The starting design is a helical minibinder of 79 residues that lies against its target, an ABC transporter related protein from Methanosarcinaceae, using helices 2, 3 and 4 and the loop between the last two.

Target sequence: MSYVLVEYRNIHIDYENKKIINNFNLKVKKGDKILFKGRSGSGKSTLLKLIMGFSFPSEGLIYFNGNCLDCYNIWEVREQVCYISQYLDIWEGPVTNIFDEIFSYRKNLDKFDRNKLEYFLEYFDLDHKILQQDYDELSGGEKQRICIIIALLLDRDVYLLDEITSSLDQNMKEKVINYFVGNKDWTLIVASHDNQWEMDNMKVINIGD

Starting binder sequence: MTTQEAIEAAKKVVGETEDPHLEAIEEMLEKAEREGSEEKLKEVRDRVKDFAEFNLTFSPLLTKSQKREIRKILKEFLQ

Modelled complex:
């Protein structure tokens, strides 16, 4: 029995008097792997942001766990869903301090696993010394990999991935994609123009024209 | 810092765009105060922490400067 986790119902997105998304409907079931494919400005990132309450549709409704998204169930969404964007300028200070702070937060207690951190540093080709570096001094690719590692350690049920491979070289893109898509338990919604996300178990949805 | 003060400070940081998380917290506070429930007041305080900590993690809507202001609110609130 499949359980609908997220539902887009009659979604319209208008921006500056231009219709970006017109009557979009989608049911996302637990374990689904979805790719929103489209050009920049097609509305694919906005479709992800609607789930998190970062944006609002012009018409239509979002459902999460069978309930219409509202001010009361938004924290349930934010507790079960991990949103990662291409915007990397979100932290400052030594990388180790960022990990310490995030994993001290109430909803993240008991999520830190030192063995997993060591594994991910190696898997994503990061020198352990990166933990002592200032986040602002990292390359875009290093920042992206640190964001991804933190998200993986948080171990949420749903991952919303918003153009997260843009700062990565080809080999690293492949590693990231394989890791997320290969996890059978996660529900995954990806907004990307990168064709490497079009793996066999991904449902591809073209957004825009 | 009181729960009401923390909520008002957070709203100034977020600006014109109201976060539904903060809207829900305000409504919960009003209900908890009306009912005189210490259990619900504790729940409200936990939600203020959840709001701040969420925005310090992955929120794409806040700048580094706004995140510093949220971090300051959180520290003062947790006194």

Binder helix 2 sits by target F56, C71 and Y72, while helix 3 runs past target W75, R78 and R106. The loop places binder F58 in a hydrophobic pocket around target W91 and A151, and helix 4 meets the target's acidic D89, E92 and E101. All structures and binding effects here are computed, and only experiments could confirm them. Each variant is made from the incumbent, the best design so far, and compared with it.

## Position 53

What follows from E to V at position 53, in helix 3?

Prediction: The variant ties with the starting design in silico, so E53 stays. Valine keeps the contact with target Y105 but cannot make glutamate's hydrogen bond to the backbone of target R106, which suggests that this bond is dispensable.

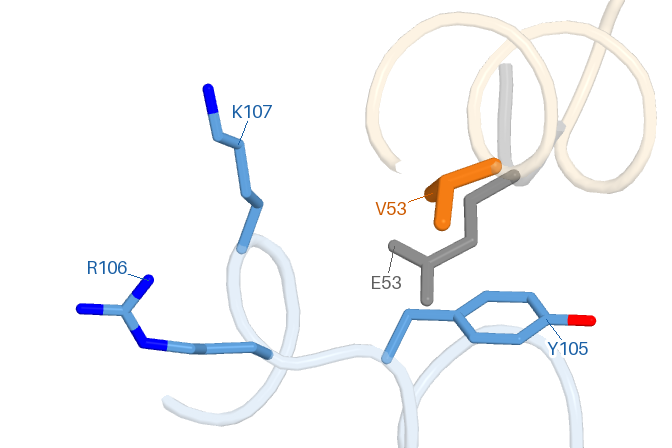
E to V at position 53, with the old side chain gray, the new one orange, and target Y105, R106 and K107 blue. Dashes in these pictures mark polar contacts in a single prediction; some don't hold up in repeat predictions, and the text doesn't count them.

## Position 60

How does the loop respond to P to V at position 60?

Prediction: Computed performance is about the same, and proline is retained. Both residues rest against target F54 and Y83. Valine also reaches target S85, while binder T57 loses its backbone hydrogen bond to target W91.

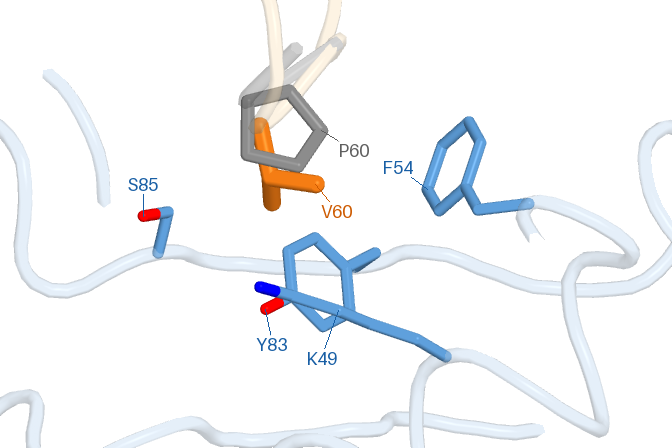
P to V at position 60, beside target F54, Y83 and S85.

## Position 46

What does D to E at position 46 do in helix 3?

Prediction: It matches the incumbent in silico and is not kept. The longer acid turns a simple contact with target R106 into a salt bridge, but binder D50 stops leaning on target K107.

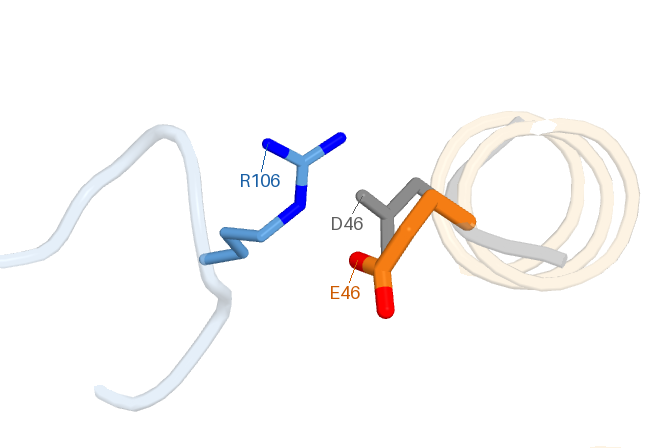
D to E at position 46, with target R106.

## Position 58

How does F to I at position 58, in the loop, fare?

Prediction: This variant outperforms the starting design by a large margin in silico and becomes the incumbent. Isoleucine keeps phenylalanine's contacts with target C82, W91 and A151, and exchanges target I150 and L154 for C147. A compact, branched side chain may fit this hydrophobic pocket more easily than a broad, rigid ring. Elsewhere, binder H21 gains a hydrogen bond to the backbone of target G53.

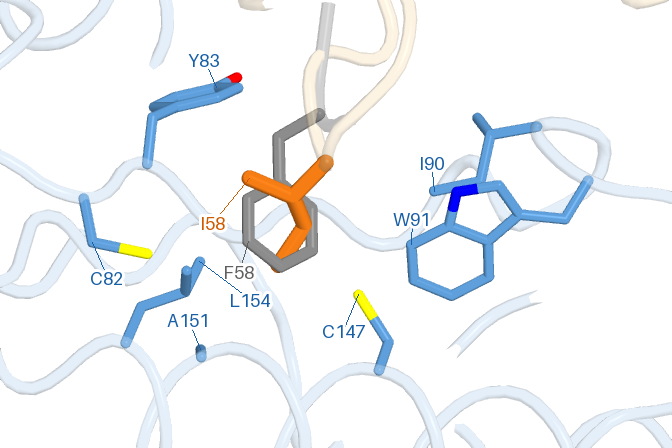
F to I at position 58, among target C82, W91, C147, A151 and L154.

## Position 20

What comes of P to R at position 20, in helix 2?

Prediction: Arginine outperforms proline in silico and is carried forward with I58. It stays against target F56 and gives up target C71, while binder T17 now meets F56 too. Removing proline's backbone constraint may let this part of the helix settle better, since no new salt bridge accounts for the gain.

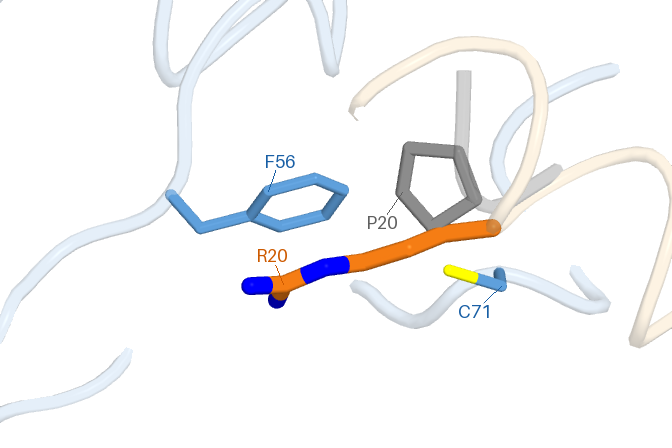
P to R at position 20, near target F56 and C71.

## Position 52

Does A to L at position 52, in helix 3, matter?

Prediction: The two designs are level in silico, and alanine remains. Neither side chain has a lasting contact with the target, so the added hydrophobic bulk finds no partner there.

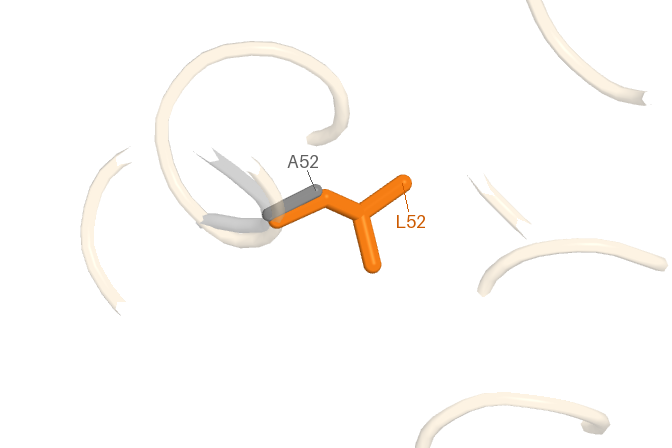
A to L at position 52, with no target residue close enough to draw.

## Positions 25, 56 and 58

What happens with I to Y at position 25, L to V at position 56 and I to M at position 58?

Prediction: Together they underperform the incumbent in silico and are dropped. Binder position 25 only grazes the target with either residue, and valine keeps leucine's contact with target Y105. Methionine meets target I150 and L154, where isoleucine meets W91 and A151. That shift within the pocket could be the cost, but the replacements are not tested separately.

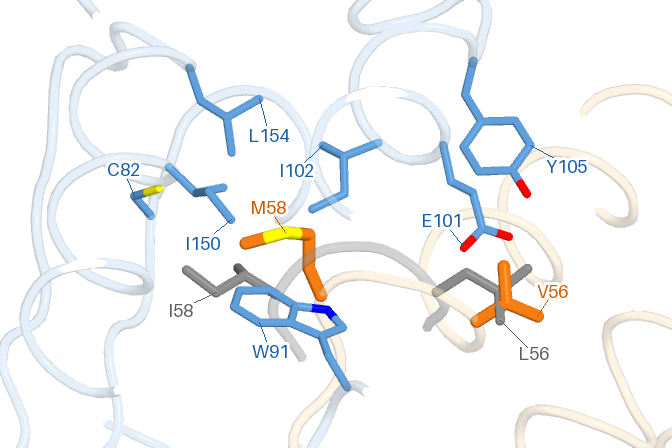
I to M at position 58 and L to V at position 56, with target W91, Y105, I150 and L154.

## Position 71

How does R to K at position 71, in helix 4, compare?

Prediction: There is little to choose between them in silico, so arginine stays. Lysine preserves the salt bridge to target E101 with less packing, suggesting that either positive side chain serves.

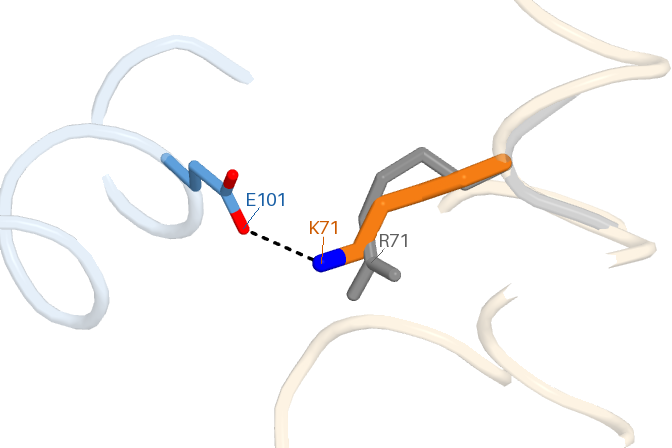
R to K at position 71, with target E101.

## Position 47

What is the effect of R to P at position 47, in helix 3?

Prediction: The variant underperforms severely in silico and is set aside. Arginine lies against target W75, but with proline the binder cannot be placed reliably, so its new contacts are unknown. Proline lacks the backbone amide hydrogen that helices rely on and probably distorts this central one.

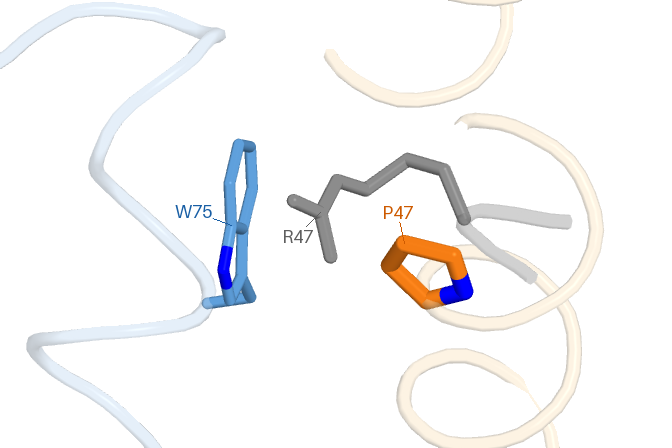
R to P at position 47, with target W75.

## Positions 19, 58 and 64

How do D to R at position 19, I to L at position 58 and K to L at position 64 fare together?

Prediction: In silico, the combination outperforms the incumbent and takes its place. Neither residue at binder position 19 holds a steady contact. Binder L58 keeps target W91 and A151 and adds C147 and I150. Binder L64 gives up lysine's salt bridges with target D89 and D136 and lies against target I90 and W91. Fuller hydrophobic packing around W91 is a plausible reason, though no single replacement can be credited.

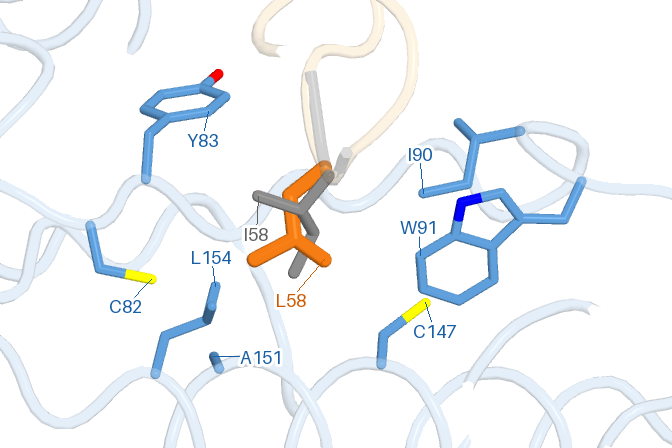
I to L at position 58, among target C82, W91, C147 and A151.

## Position 61

What does L to S at position 61 do in the loop?

Prediction: The result is a draw in silico, and leucine is retained. Serine only brushes target F54, which leucine covers, but binder S59 now touches that ring and may compensate.

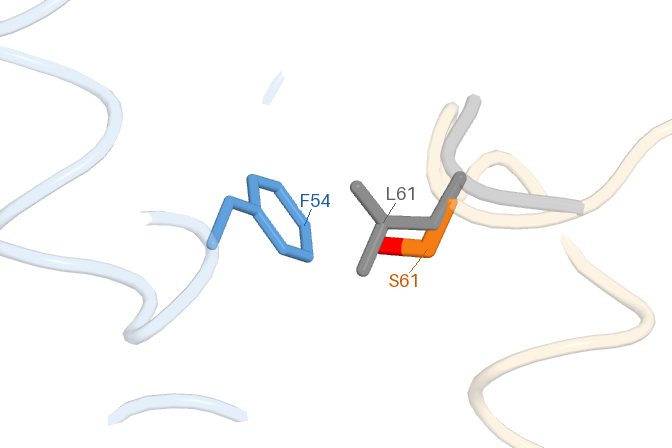
L to S at position 61, beside target F54.

## Positions 51, 54 and 56

What follows from F to L at position 51, F to H at position 54 and L to V at position 56?

Prediction: This helix 3 variant greatly underperforms the incumbent in silico and is not kept. Binder L51 still meets target W75. Binder F54 spans target M52, F54, W75 and R78, whereas histidine retains only R78, adding a hydrogen bond to its backbone. Binder V56 loses target Y105, and binder T57 and L58 lose contacts with target W91. A polar ring on a largely hydrophobic patch is a likely contributor, but its share is not isolated.

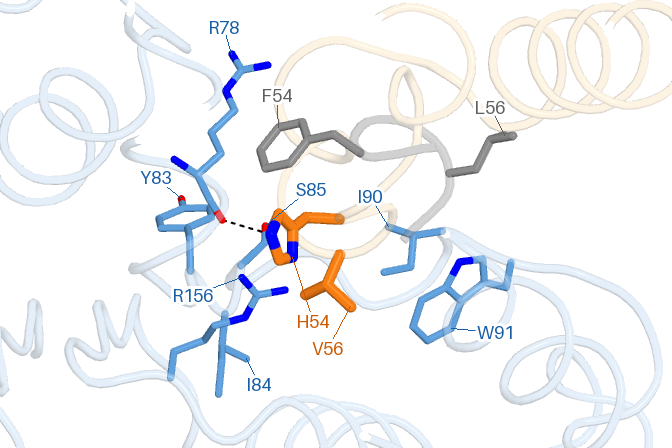
F to H at position 54 and L to V at position 56, with target R78, Y83 and W91.

## Positions 24, 53 and 59

What comes of A to F at position 24, E to F at position 53 and S to F at position 59?

Prediction: The set underperforms in silico, leaving the incumbent in place. Binder F24 touches target C71 and Y72, as alanine does. Binder F53 keeps target Y105 but loses the hydrogen bond to the target R106 backbone. Unlike the lightly touching serine, binder F59 presses against target M52, F54 and R78, a patch that binder F54 already uses. Crowding is possible, though the contacts do not identify a cause.

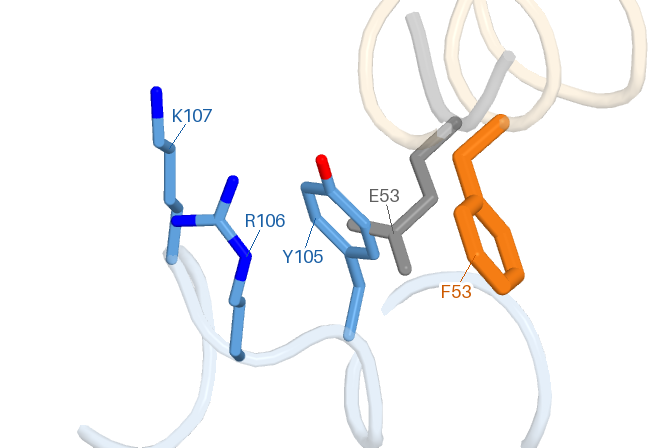
E to F at position 53, near target Y105, R106 and K107.

## Position 17

How does helix 2 take T to V at position 17?

Prediction: Valine performs on a par with threonine in silico and is not adopted. These similarly shaped side chains both touch target F54 and F56, so the hydroxyl seems unimportant.

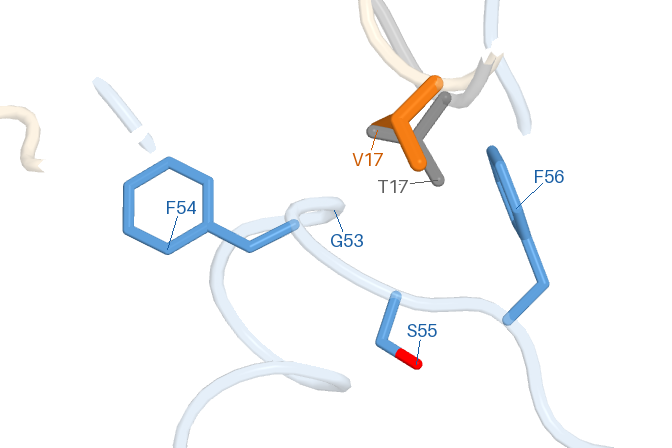
T to V at position 17, beside target F54 and F56.

## Aspartate at position 27

What does E to D at position 27 change in helix 2?

Prediction: The computed standing hardly moves, and glutamate stays. The shorter acid still forms a hydrogen bond with target Y72 and also rests against it.

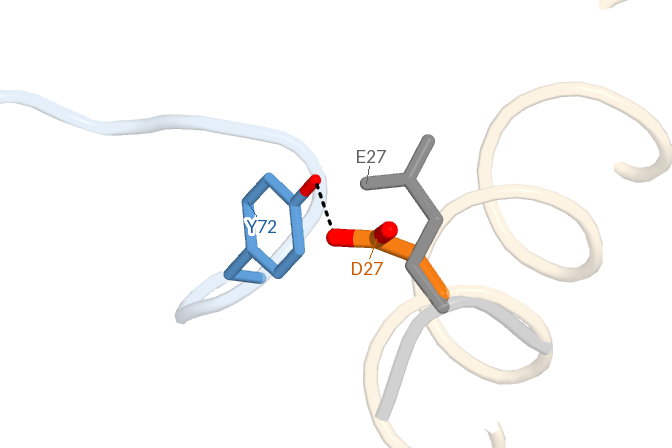
E to D at position 27, with target Y72.

## Glycine at position 27

And what of E to G at position 27?

Prediction: Glycine also matches the incumbent in silico and is not carried forward. The hydrogen bond to target Y72 disappears with the side chain, so it appears to add little to predicted binding.

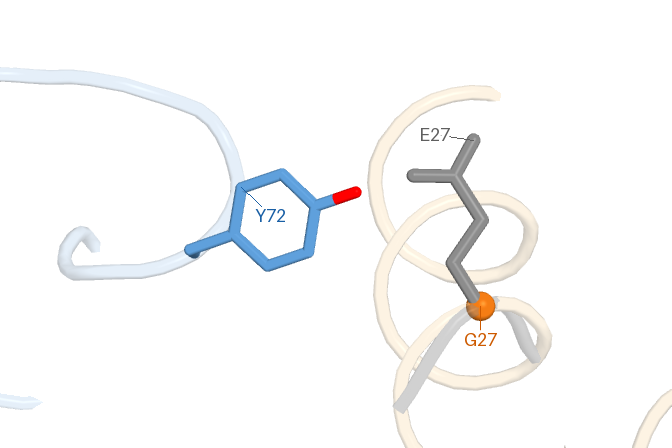
E to G at position 27, with target Y72.

## Position 64

How does L to H at position 64, in helix 4, compare?

Prediction: Neither design outperforms the other in silico, so leucine remains. Histidine keeps target I90 and W91, adds contact with target D89 and E92, and forms a hydrogen bond to D89. These polar gains may merely replace interactions with water.

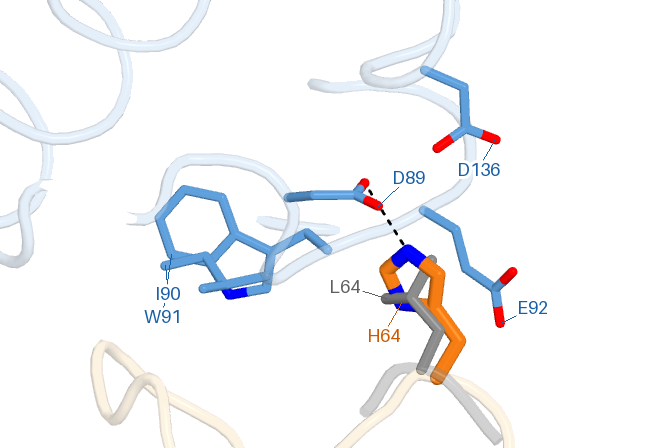
L to H at position 64, among target D89, I90, W91 and E92.

## Alanine at position 47

What is the effect of R to A at position 47?

Prediction: Alanine underperforms arginine in silico and is rejected. It no longer reaches target W75, and along the helix binder D46 and E53 lose contacts with target R106, as does binder L56 with target Y105. Because alanine suits helices, the loss suggests that arginine's long side chain itself helps to seat helix 3.

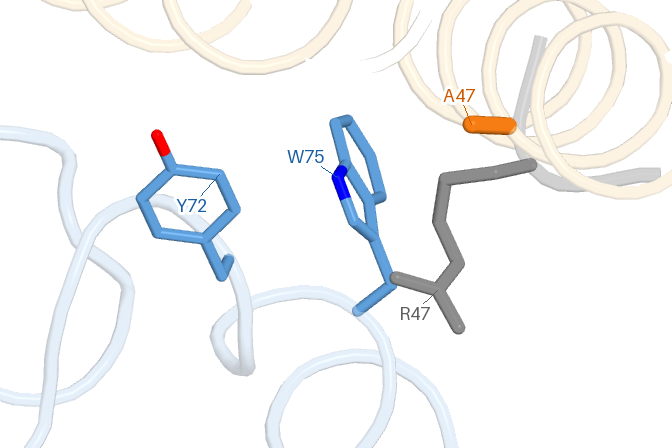
R to A at position 47, with target Y72 and W75.

## What this target wants

The best design overall carries D to R at position 19, P to R at position 20, F to L at position 58 and K to L at position 64. It far outperforms the starting design in silico, and its interface is modelled with confidence.

Final binder sequence: MTTQEAIEAAKKVVGETERRHLEAIEEMLEKAEREGSEEKLKEVRDRVKDFAEFNLTLSPLLTLSQKREIRKILKEFLQ

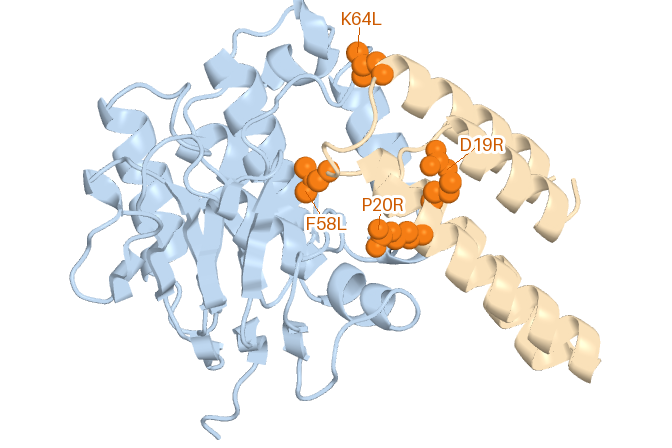
The whole final complex, with the target pale blue, the binder pale orange and side chains that differ from the start as orange spheres.

The predictions favor a branched aliphatic side chain at binder position 58, in the pocket by target W91 and A151. Isoleucine has direct support, and leucine has support as part of a combination. On helix 3, they favor a long side chain such as arginine at position 47 against target W75. Less certainly, they favor phenylalanine at position 54 on the patch around target M52 and leucine at position 56 by target Y105.

Toward the edges, arginine is preferred to proline at binder position 20, beside target F56. Either leucine or histidine at position 64 can cover target I90 and W91, and either arginine or lysine at position 71 can pair with target E101. Binder positions 17, 27, 46, 52, 53, 60 and 61 tolerate the single replacements tried, and an extra hydrogen bond or salt bridge need not improve predicted binding.

The predictions argue against proline or alanine at binder position 47 and phenylalanine at position 58. On the evidence of combinations alone, they also advise caution with methionine at position 58, a polar ring at position 54, valine at position 56, and several bulky aromatics added at once.